A tryptophan set in a helix marks the binding site on the target, a transporter from Alteromonadaceae. The starting nanobody lays its CDR3 against this residue and the surrounding helices, while CDR2 and the framework meet a nearby loop. All structures here are computed, as is every judgment that a swap strengthens, weakens or maintains binding; none is measured.

Target sequence: MDIALFSSMVLFAFVMAGTPGPNNMLLTFSGANFGYKRSVPQMAGIPTGIATMILLMGLGLSWVFQQYPSLQWTLKILGSAYLLYLALRILRQSQLAKQQMAKPLSFFESLGFQYLNPKAWMMTSSAVASFALPGEAYWESIWALVLTFFLVNPVTGSIWVSFGKFIARWLSAPIARQRFNITMSFLTAGCVVLLWV

Starting nanobody, numbered sequentially along the chain: EVQLLESGGGEVQPGGSLRLSCAASGFTIEYVPMSWYRQAPGKQREWVSTIVKVGSTYYAESVKGRFTISRDNAKNTLYLQMSSLRAEDTAVYYCAKSVIEPYGFLIVTITYWGQGTLVTVKP

Predicted structure:
Amino acid sequence: MDIALFSSMVLFAFVMAGTPGPNNMLLTFSGANFGYKRSVPQMAGIPTGIATMILLMGLGLSWVFQQYPSLQWTLKILGSAYLLYLALRILRQSQLAKQQMAKPLSFFESLGFQYLNPKAWMMTSSAVASFALPGEAYWESIWALVLTFFLVNPVTGSIWVSFGKFIARWLSAPIARQRFNITMSFLTAGCVVLLWV
Amino acid sequence: EVQLLESGGGEVQPGGSLRLSCAASGFTIEYVPMSWYRQAPGKQREWVSTIVKVGSTYYAESVKGRFTISRDNAKNTLYLQMSSLRAEDTAVYYCAKSVIEPYGFLIVTITYWGQGTLVTVKP
Repeated sequence: MDIALFSSMVLFAFVMAGTPGPNNMLLTFSGANFGYKRSVPQMAGIPTGIATMILLMGLGLSWVFQQYPSLQWTLKILGSAYLLYLALRILRQSQLAKQQMAKPLSFFESLGFQYLNPKAWMMTSSAVASFALPGEAYWESIWALVLTFFLVNPVTGSIWVSFGKFIARWLSAPIARQRFNITMSFLTAGCVVLLWV
Repeated sequence: EVQLLESGGGEVQPGGSLRLSCAASGFTIEYVPMSWYRQAPGKQREWVSTIVKVGSTYYAESVKGRFTISRDNAKNTLYLQMSSLRAEDTAVYYCAKSVIEPYGFLIVTITYWGQGTLVTVKP
């Protein structure tokens, strides 16, 4: 595998994982409300989920989606429901006393959410379709993608969590924190629109 | 509409050379990965060679050093230069276009095949 292909994988991973989406909105919320250290399990669930999805796409999982057309609709509905649930939890937290603060998503919740996130499916299927090499190099290219995302996702996730943590410096007033959490609730709910486009 | 028309097949002695051509229409070959595949009698279709958009070339181990894939973007034609041909190279050779297309929220690869051209290496 040549260096130009590997460099392209890294750039692709940074762009796809780093752009705004459900994961990055939730990480920003978590960084602002819980700090970096408490967000680490949520951050670790993302690359783990993405890695498993790349492997599944490498095994030919796209064929299953073609055999069962309603599966994409089902995942969009379940993903939409979960995002709206999270948006409502965020909104309700902005209206509750501080002692009822929710926890960040766990490692397993974050991992499982990747499978309900159409952006994660689009990202992993695009990665395999764009970078898988033919013939004997196929599985080498799939594992290179897994490694690439496994190294890049923590970097992009840390950026978004740190951004949230930085914003928290400006949220000492209860009204400022309430406004931030309401905004994050709307952005999270707004990601539902992205699932249906 | 996408059309792939292979030509240049025929009979050749062991150690001989052939050049296969694939005239493409309905798209520009410069912008997509193009491949050659082959299917020997009684065997599954196997990958031979690929040229990607940026011009990098890849070959199956069985043909490395003997086959050269190339394209002429002005003529919209894909080539396979076959040298040092062996009896095991006898097969129907197919030109293939691989394109990335959406399928719902997935991105999938769709392969378009030509009709094939027969290459026979006589003992």

Each step alters the incumbent, the best nanobody so far, and is compared with it.

## Step 1: Phe105Leu

Phe105Leu in CDR3 is predicted to be tolerated, and the starting design stays the incumbent. Leucine gives up the ring's contacts with target Phe65, Pro118 and Trp121, but keeps Leu75 and Lys76, reaches Leu195 and bonds backbone to backbone with Met122. These gains may offset the losses.

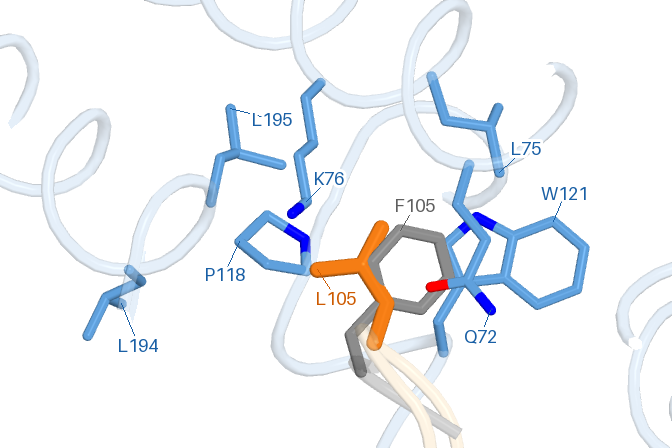
Phe105Leu is shown with the old side chain gray, the new one orange and target residues, including Leu75, Lys76 and Trp121, blue. These views use one predicted model apiece and draw its polar contacts as dashes; the discussion ignores those that don't recur across predictions.

## Step 2: Leu106Ile

Leu106Ile in CDR3 is predicted to boost binding and is carried forward. Isoleucine still rests against target Ser62, Phe65 and Ser125, but leaves Trp121. Elsewhere, binder Thr50 meets target Pro134, binder Tyr58 meets target Leu5, and a like-charge approach between binder Glu61 and target Glu136 disappears. The benefit may therefore come from how the whole nanobody sits.

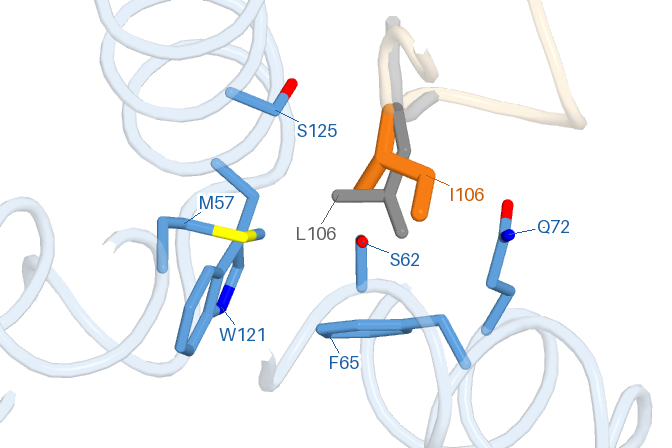
Leu106Ile is shown with target Ser62, Phe65, Trp121 and Ser125.

## Step 3: Val52Thr

Predicted affinity decreases with Val52Thr in CDR2, so valine stays. Both side chains only graze target Leu133, and the contacts do not explain the loss. A hydroxyl may be less welcome than a methyl group here.

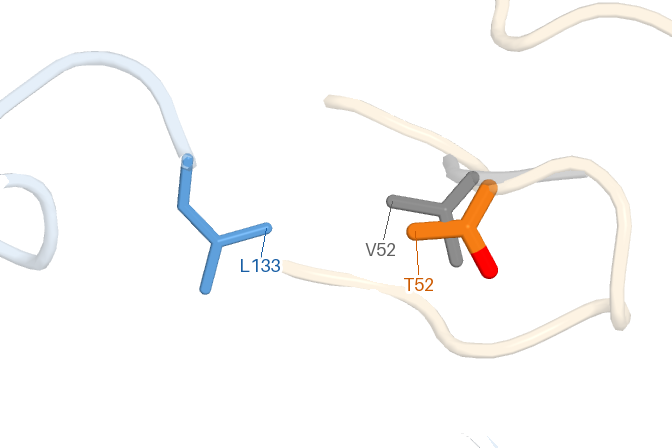
Val52Thr appears beside target Leu133.

## Step 4: Thr109Gln

Thr109Gln in CDR3 is predicted to stabilize the complex and joins the incumbent. Threonine scarcely reaches target Ala129, whereas glutamine lies against it and hydrogen-bonds to its backbone. The longer side chain probably bridges a gap that threonine cannot.

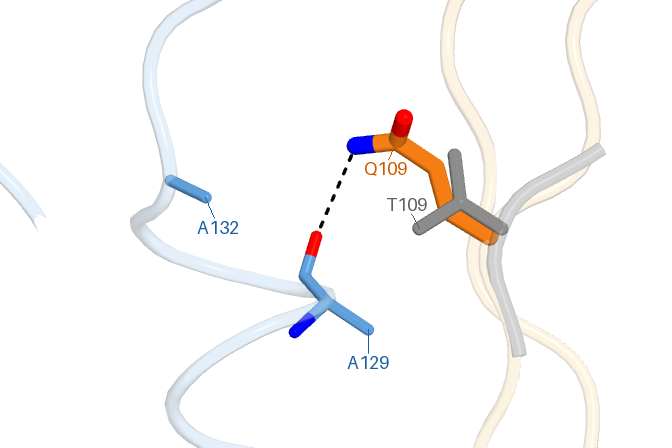
Thr109Gln is drawn with target Ala129 and Ala132.

## Step 5: Tyr103Ser

Tyr103Ser in CDR3 leaves predicted affinity about level and is not adopted. The ring's contact with target Gln66 goes, but the hydrogen bond from the binder backbone to target Gln72 survives, suggesting that the ring adds little.

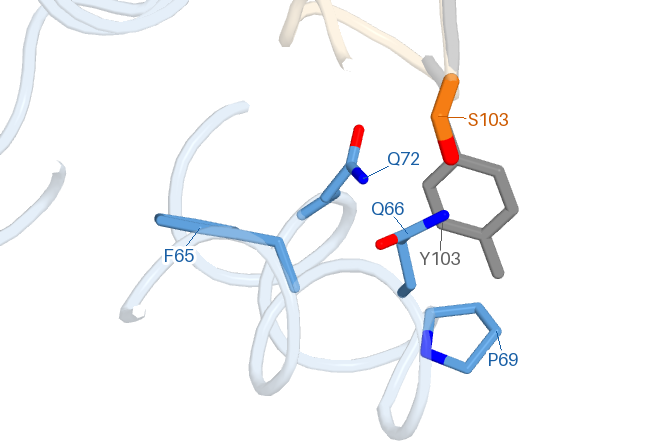
Tyr103Ser is shown near target Gln66, Pro69 and Gln72.

## Step 6: Ile106Trp

Ile106Trp is predicted to be severely damaging, and isoleucine is retained. Tryptophan keeps target Phe65 but trades Ser62 and Ser125 for Met57, Gln72, Leu75 and Trp121. Binder Phe105 and Gln109 also lose their packing against target Phe65 and Ala129, respectively. The indole seems too large for isoleucine's place, and its new contacts apparently do not repay the disturbance.

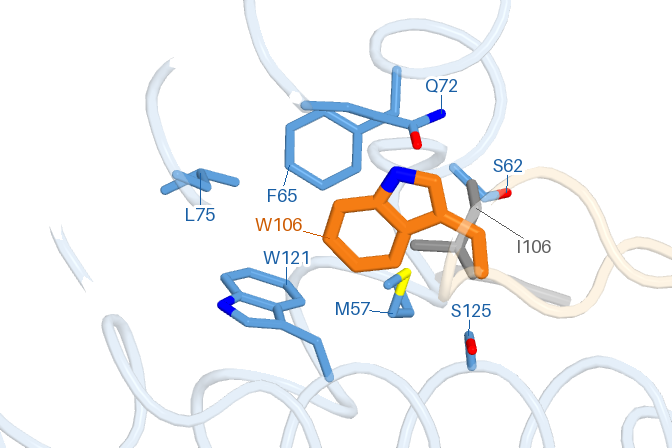
Ile106Trp appears among target Met57, Ser62, Phe65 and Trp121.

## Step 7: Ile107Asn

With Ile107Asn in CDR3, the nanobody is about as likely to bind, by the model, and the incumbent stands. Asparagine preserves the backbone hydrogen bond to target Ser125 and the contact with Ser126, to which it adds a hydrogen bond. The cost of stripping water from the amide may cancel that gain.

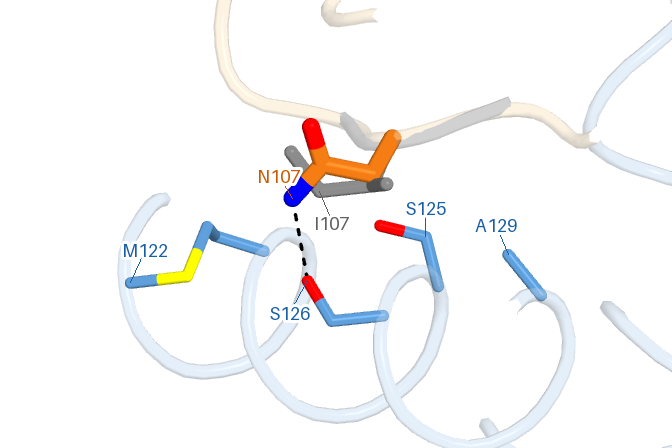
Ile107Asn is drawn beside target Ser125 and Ser126.

## Step 8: Val54Phe

Val54Phe in CDR2 is predicted to diminish binding and is set aside. Either residue touches target Ala4, but with phenylalanine, binder Tyr58 loses a hydrogen bond to target Asp2 and its contact with Leu5. Binder Gln109 also stops packing against target Ala129. The bulkier ring plausibly nudges the nanobody out of position.

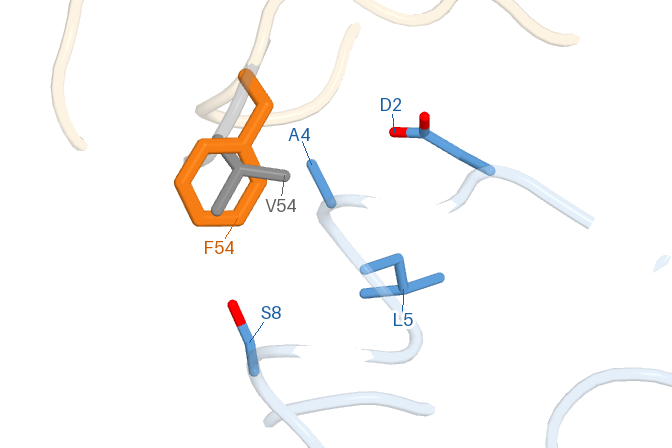
Val54Phe is shown with target Asp2, Ala4, Leu5 and Ser8.

## Step 9: Pro33Met and Ile107Trp

Together, Pro33Met in CDR1 and Ile107Trp in CDR3 are predicted to be advantageous, and both enter the incumbent. Proline has no lasting contact with the target, while methionine brushes target Ser130, Ala132, Leu133 and Pro134. Tryptophan engages target Ser125 and Ser126 as isoleucine does. These small changes do not clearly explain the gain, and neither swap can be credited alone.

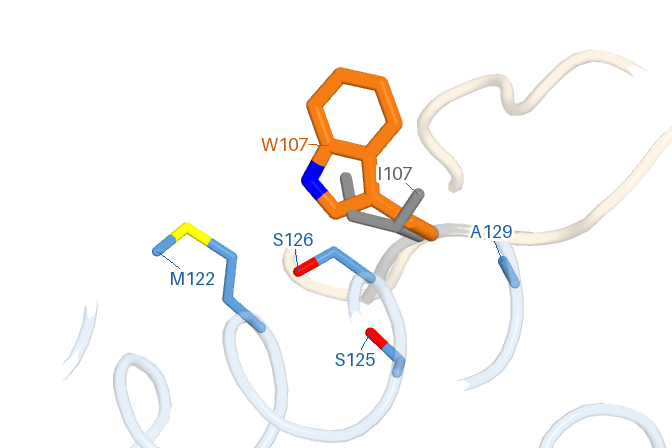
Ile107Trp appears with target Met122, Ser125 and Ser126.

## Step 10: Ile100Val and Trp107Ile

Predicted affinity holds steady under the CDR3 pair Ile100Val and Trp107Ile, so the incumbent is unchanged. Valine still covers target Ala129, and the restored isoleucine keeps target Ser125 and Ser126 while adding Met122. This hints that binder Met33 matters more than Trp107 in the previous step, although the accompanying swap clouds the comparison.

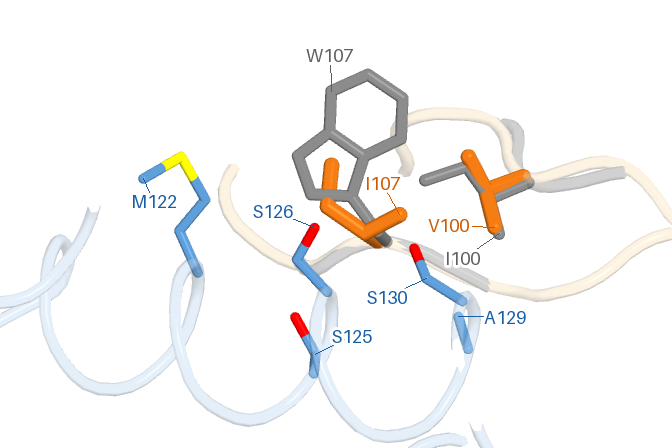
Trp107Ile and Ile100Val are drawn with target Met122, Ser126 and Ala129.

## Step 11: Tyr103Phe

Tyr103Phe is predicted to be neutral and is not kept. Removing the hydroxyl removes a hydrogen bond to the backbone of target Gln66, while the ring contact and the backbone bond to target Gln72 persist. The lost bond appears dispensable.

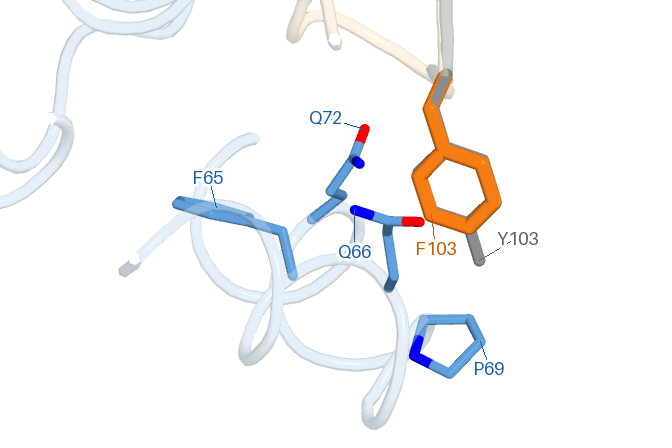
Tyr103Phe is shown beside target Gln66 and Gln72.

## Step 12: Tyr103Ser

Tyr103Ser, tried on the current incumbent, again makes little difference to predicted binding, and tyrosine stays. Serine retains only the backbone bond to target Gln72. Binder Val108 now touches target Gln66, perhaps making up for some of the lost contact.

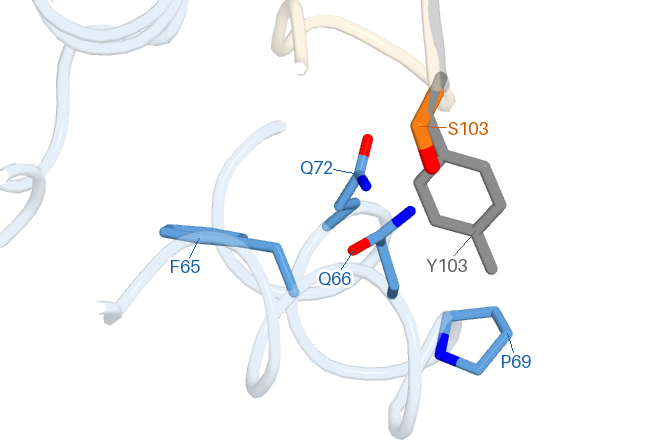
Tyr103Ser appears with target Phe65, Gln66, Pro69 and Gln72.

## Step 13: Ser56Met

Ser56Met in CDR2 is predicted to destabilize the complex and is dropped. Serine hydrogen-bonds to target Asp2, whereas methionine merely lies against Asp2 and Ala4. A long nonpolar side chain is probably a poorer neighbour for this acidic residue than a compact hydroxyl.

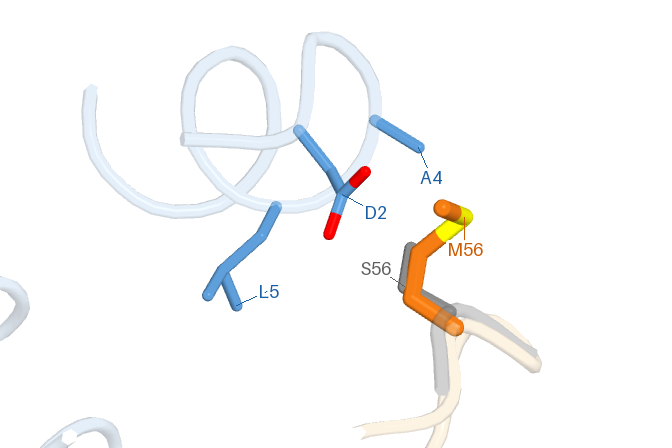
Ser56Met is drawn with target Asp2, Ala4 and Leu5.

## Step 14: Tyr103Thr

Tyr103Thr is predicted to preserve binding, without displacing the incumbent. Threonine lets go of target Gln66 but, like every residue tried here, bonds through its backbone to target Gln72. The position seems to contribute mainly through its main chain.

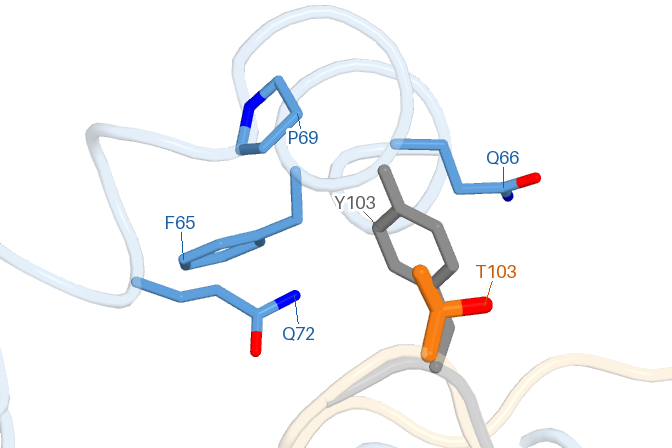
Tyr103Thr is shown near target Gln66 and Gln72.

## Step 15: Tyr58Glu

Tyr58Glu in CDR2 leaves the modelled complex about as stable, and tyrosine remains. Glutamate keeps target Leu133, loses the hydrogen bonds to Asp2 and the contact with Leu5, and approaches the like-charged target Glu140. The contacts do not explain why this is tolerated.

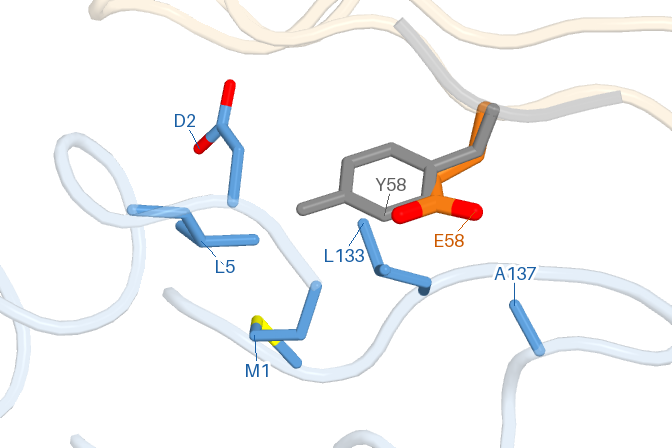
Tyr58Glu appears among target Asp2, Leu5 and Leu133.

## Step 16: Ser56Trp

Ser56Trp makes the nanobody far less likely to bind, by the model, and is discarded. Tryptophan still hydrogen-bonds to target Asp2 and adds packing against Asp2 and Ala4. A hydrogen bond is thus not enough; together with the methionine result, this suggests that the position needs a small side chain.

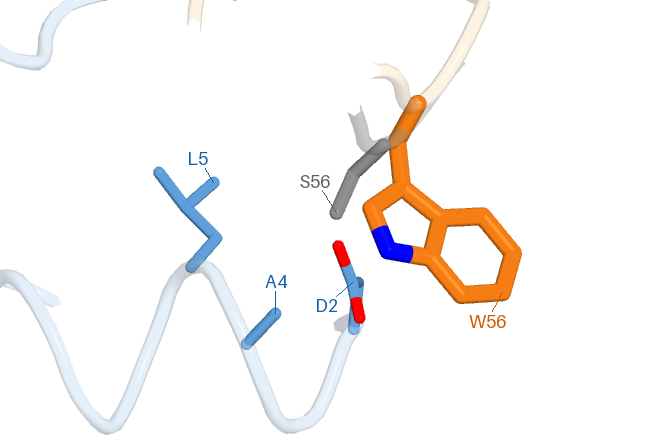
Ser56Trp is shown beside target Asp2, Ala4 and Leu5.

## Step 17: Ser56Asn and Trp107Val

With Ser56Asn and Trp107Val, predicted affinity decreases sharply, and neither is kept. Asparagine maintains the bond to target Asp2 and presses against it, while valine retains tryptophan's contacts. However, binder Val54 parts from target Ala4, binder Tyr58 from target Leu5, and binder Tyr103 loses its bond to target Gln66. Crowding at position 56 would fit earlier steps, but the two effects cannot be separated.

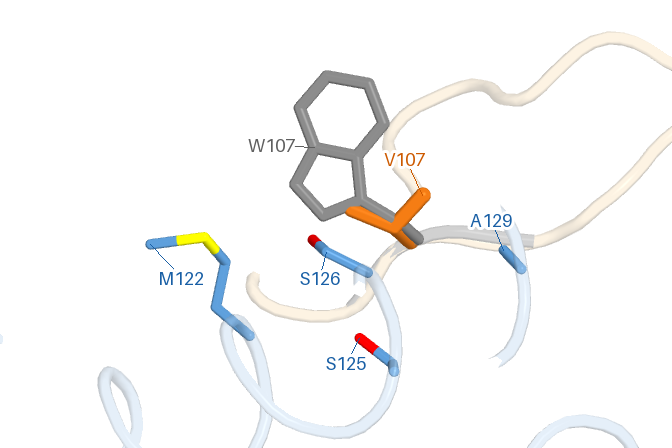
Trp107Val is drawn with target Met122, Ser125 and Ser126.

## Step 18: Trp107Pro

Trp107Pro is predicted to diminish binding, so tryptophan stays. Proline touches target Ser125 and Ser126 but lacks the backbone hydrogen bond to Ser125 made by every other residue tried here. Binder Phe105 also loses target Phe65 and Trp121, and binder Ile106 loses target Ser62. With no amide hydrogen and a constrained backbone, proline probably both removes an anchor and reshapes the loop.

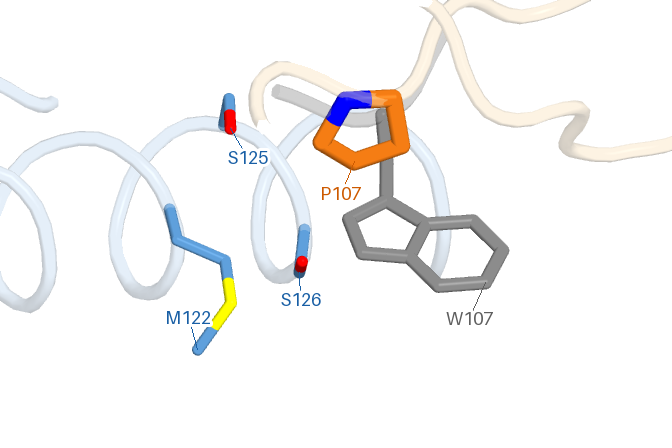
Trp107Pro appears beside target Met122, Ser125 and Ser126.

## The resulting design

The best design overall is the incumbent from step 9, carrying Pro33Met, Leu106Ile, Ile107Trp and Thr109Gln. By the model, it is far more likely to bind than the starting nanobody, and its interface is predicted with confidence.

Final sequence: EVQLLESGGGEVQPGGSLRLSCAASGFTIEYVMMSWYRQAPGKQREWVSTIVKVGSTYYAESVKGRFTISRDNAKNTLYLQMSSLRAEDTAVYYCAKSVIEPYGFIWVQITYWGQGTLVTVKP

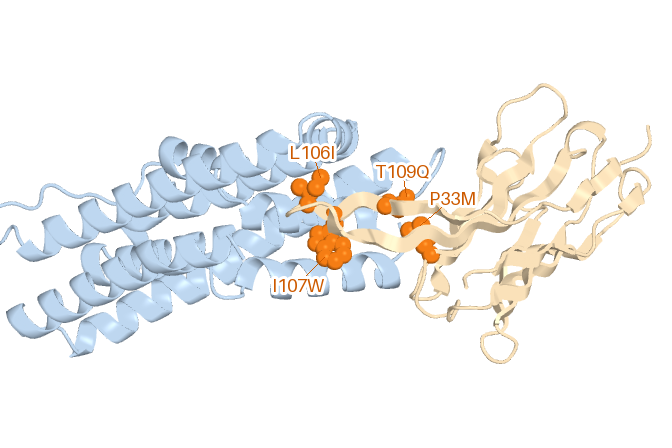
The whole final complex is shown with the target pale blue, the binder pale orange and the side chains that differ from the start as orange spheres.

The predictions favor a CDR3 that fits hydrophobic side chains against the target's helices and anchors itself through its backbone. Binder Phe105 covers the patch around target Leu75 and Trp121, although leucine serves about as well. Position 106 does better with isoleucine than leucine, and much worse with tryptophan. Glutamine at 109 is favored, probably because it reaches the backbone of target Ala129. Binder positions 103 and 107 accept varied side chains while their backbones bond to target Gln72 and Ser125, but proline at 107 is disfavored.

In CDR2, the predictions favor compact residues: valine over threonine at 52, valine over phenylalanine at 54, and serine at 56 facing target Asp2, where bulk is best avoided. Binder position 58 tolerates glutamate as well as tyrosine. Binder Trp47, Thr50 and Glu61 meet the target loop from Pro134 to Glu136 but are untested, and binder Met33 is supported only as part of a pair. Overall, the model favors side chains that fit without displacing their neighbours over those that simply add contact.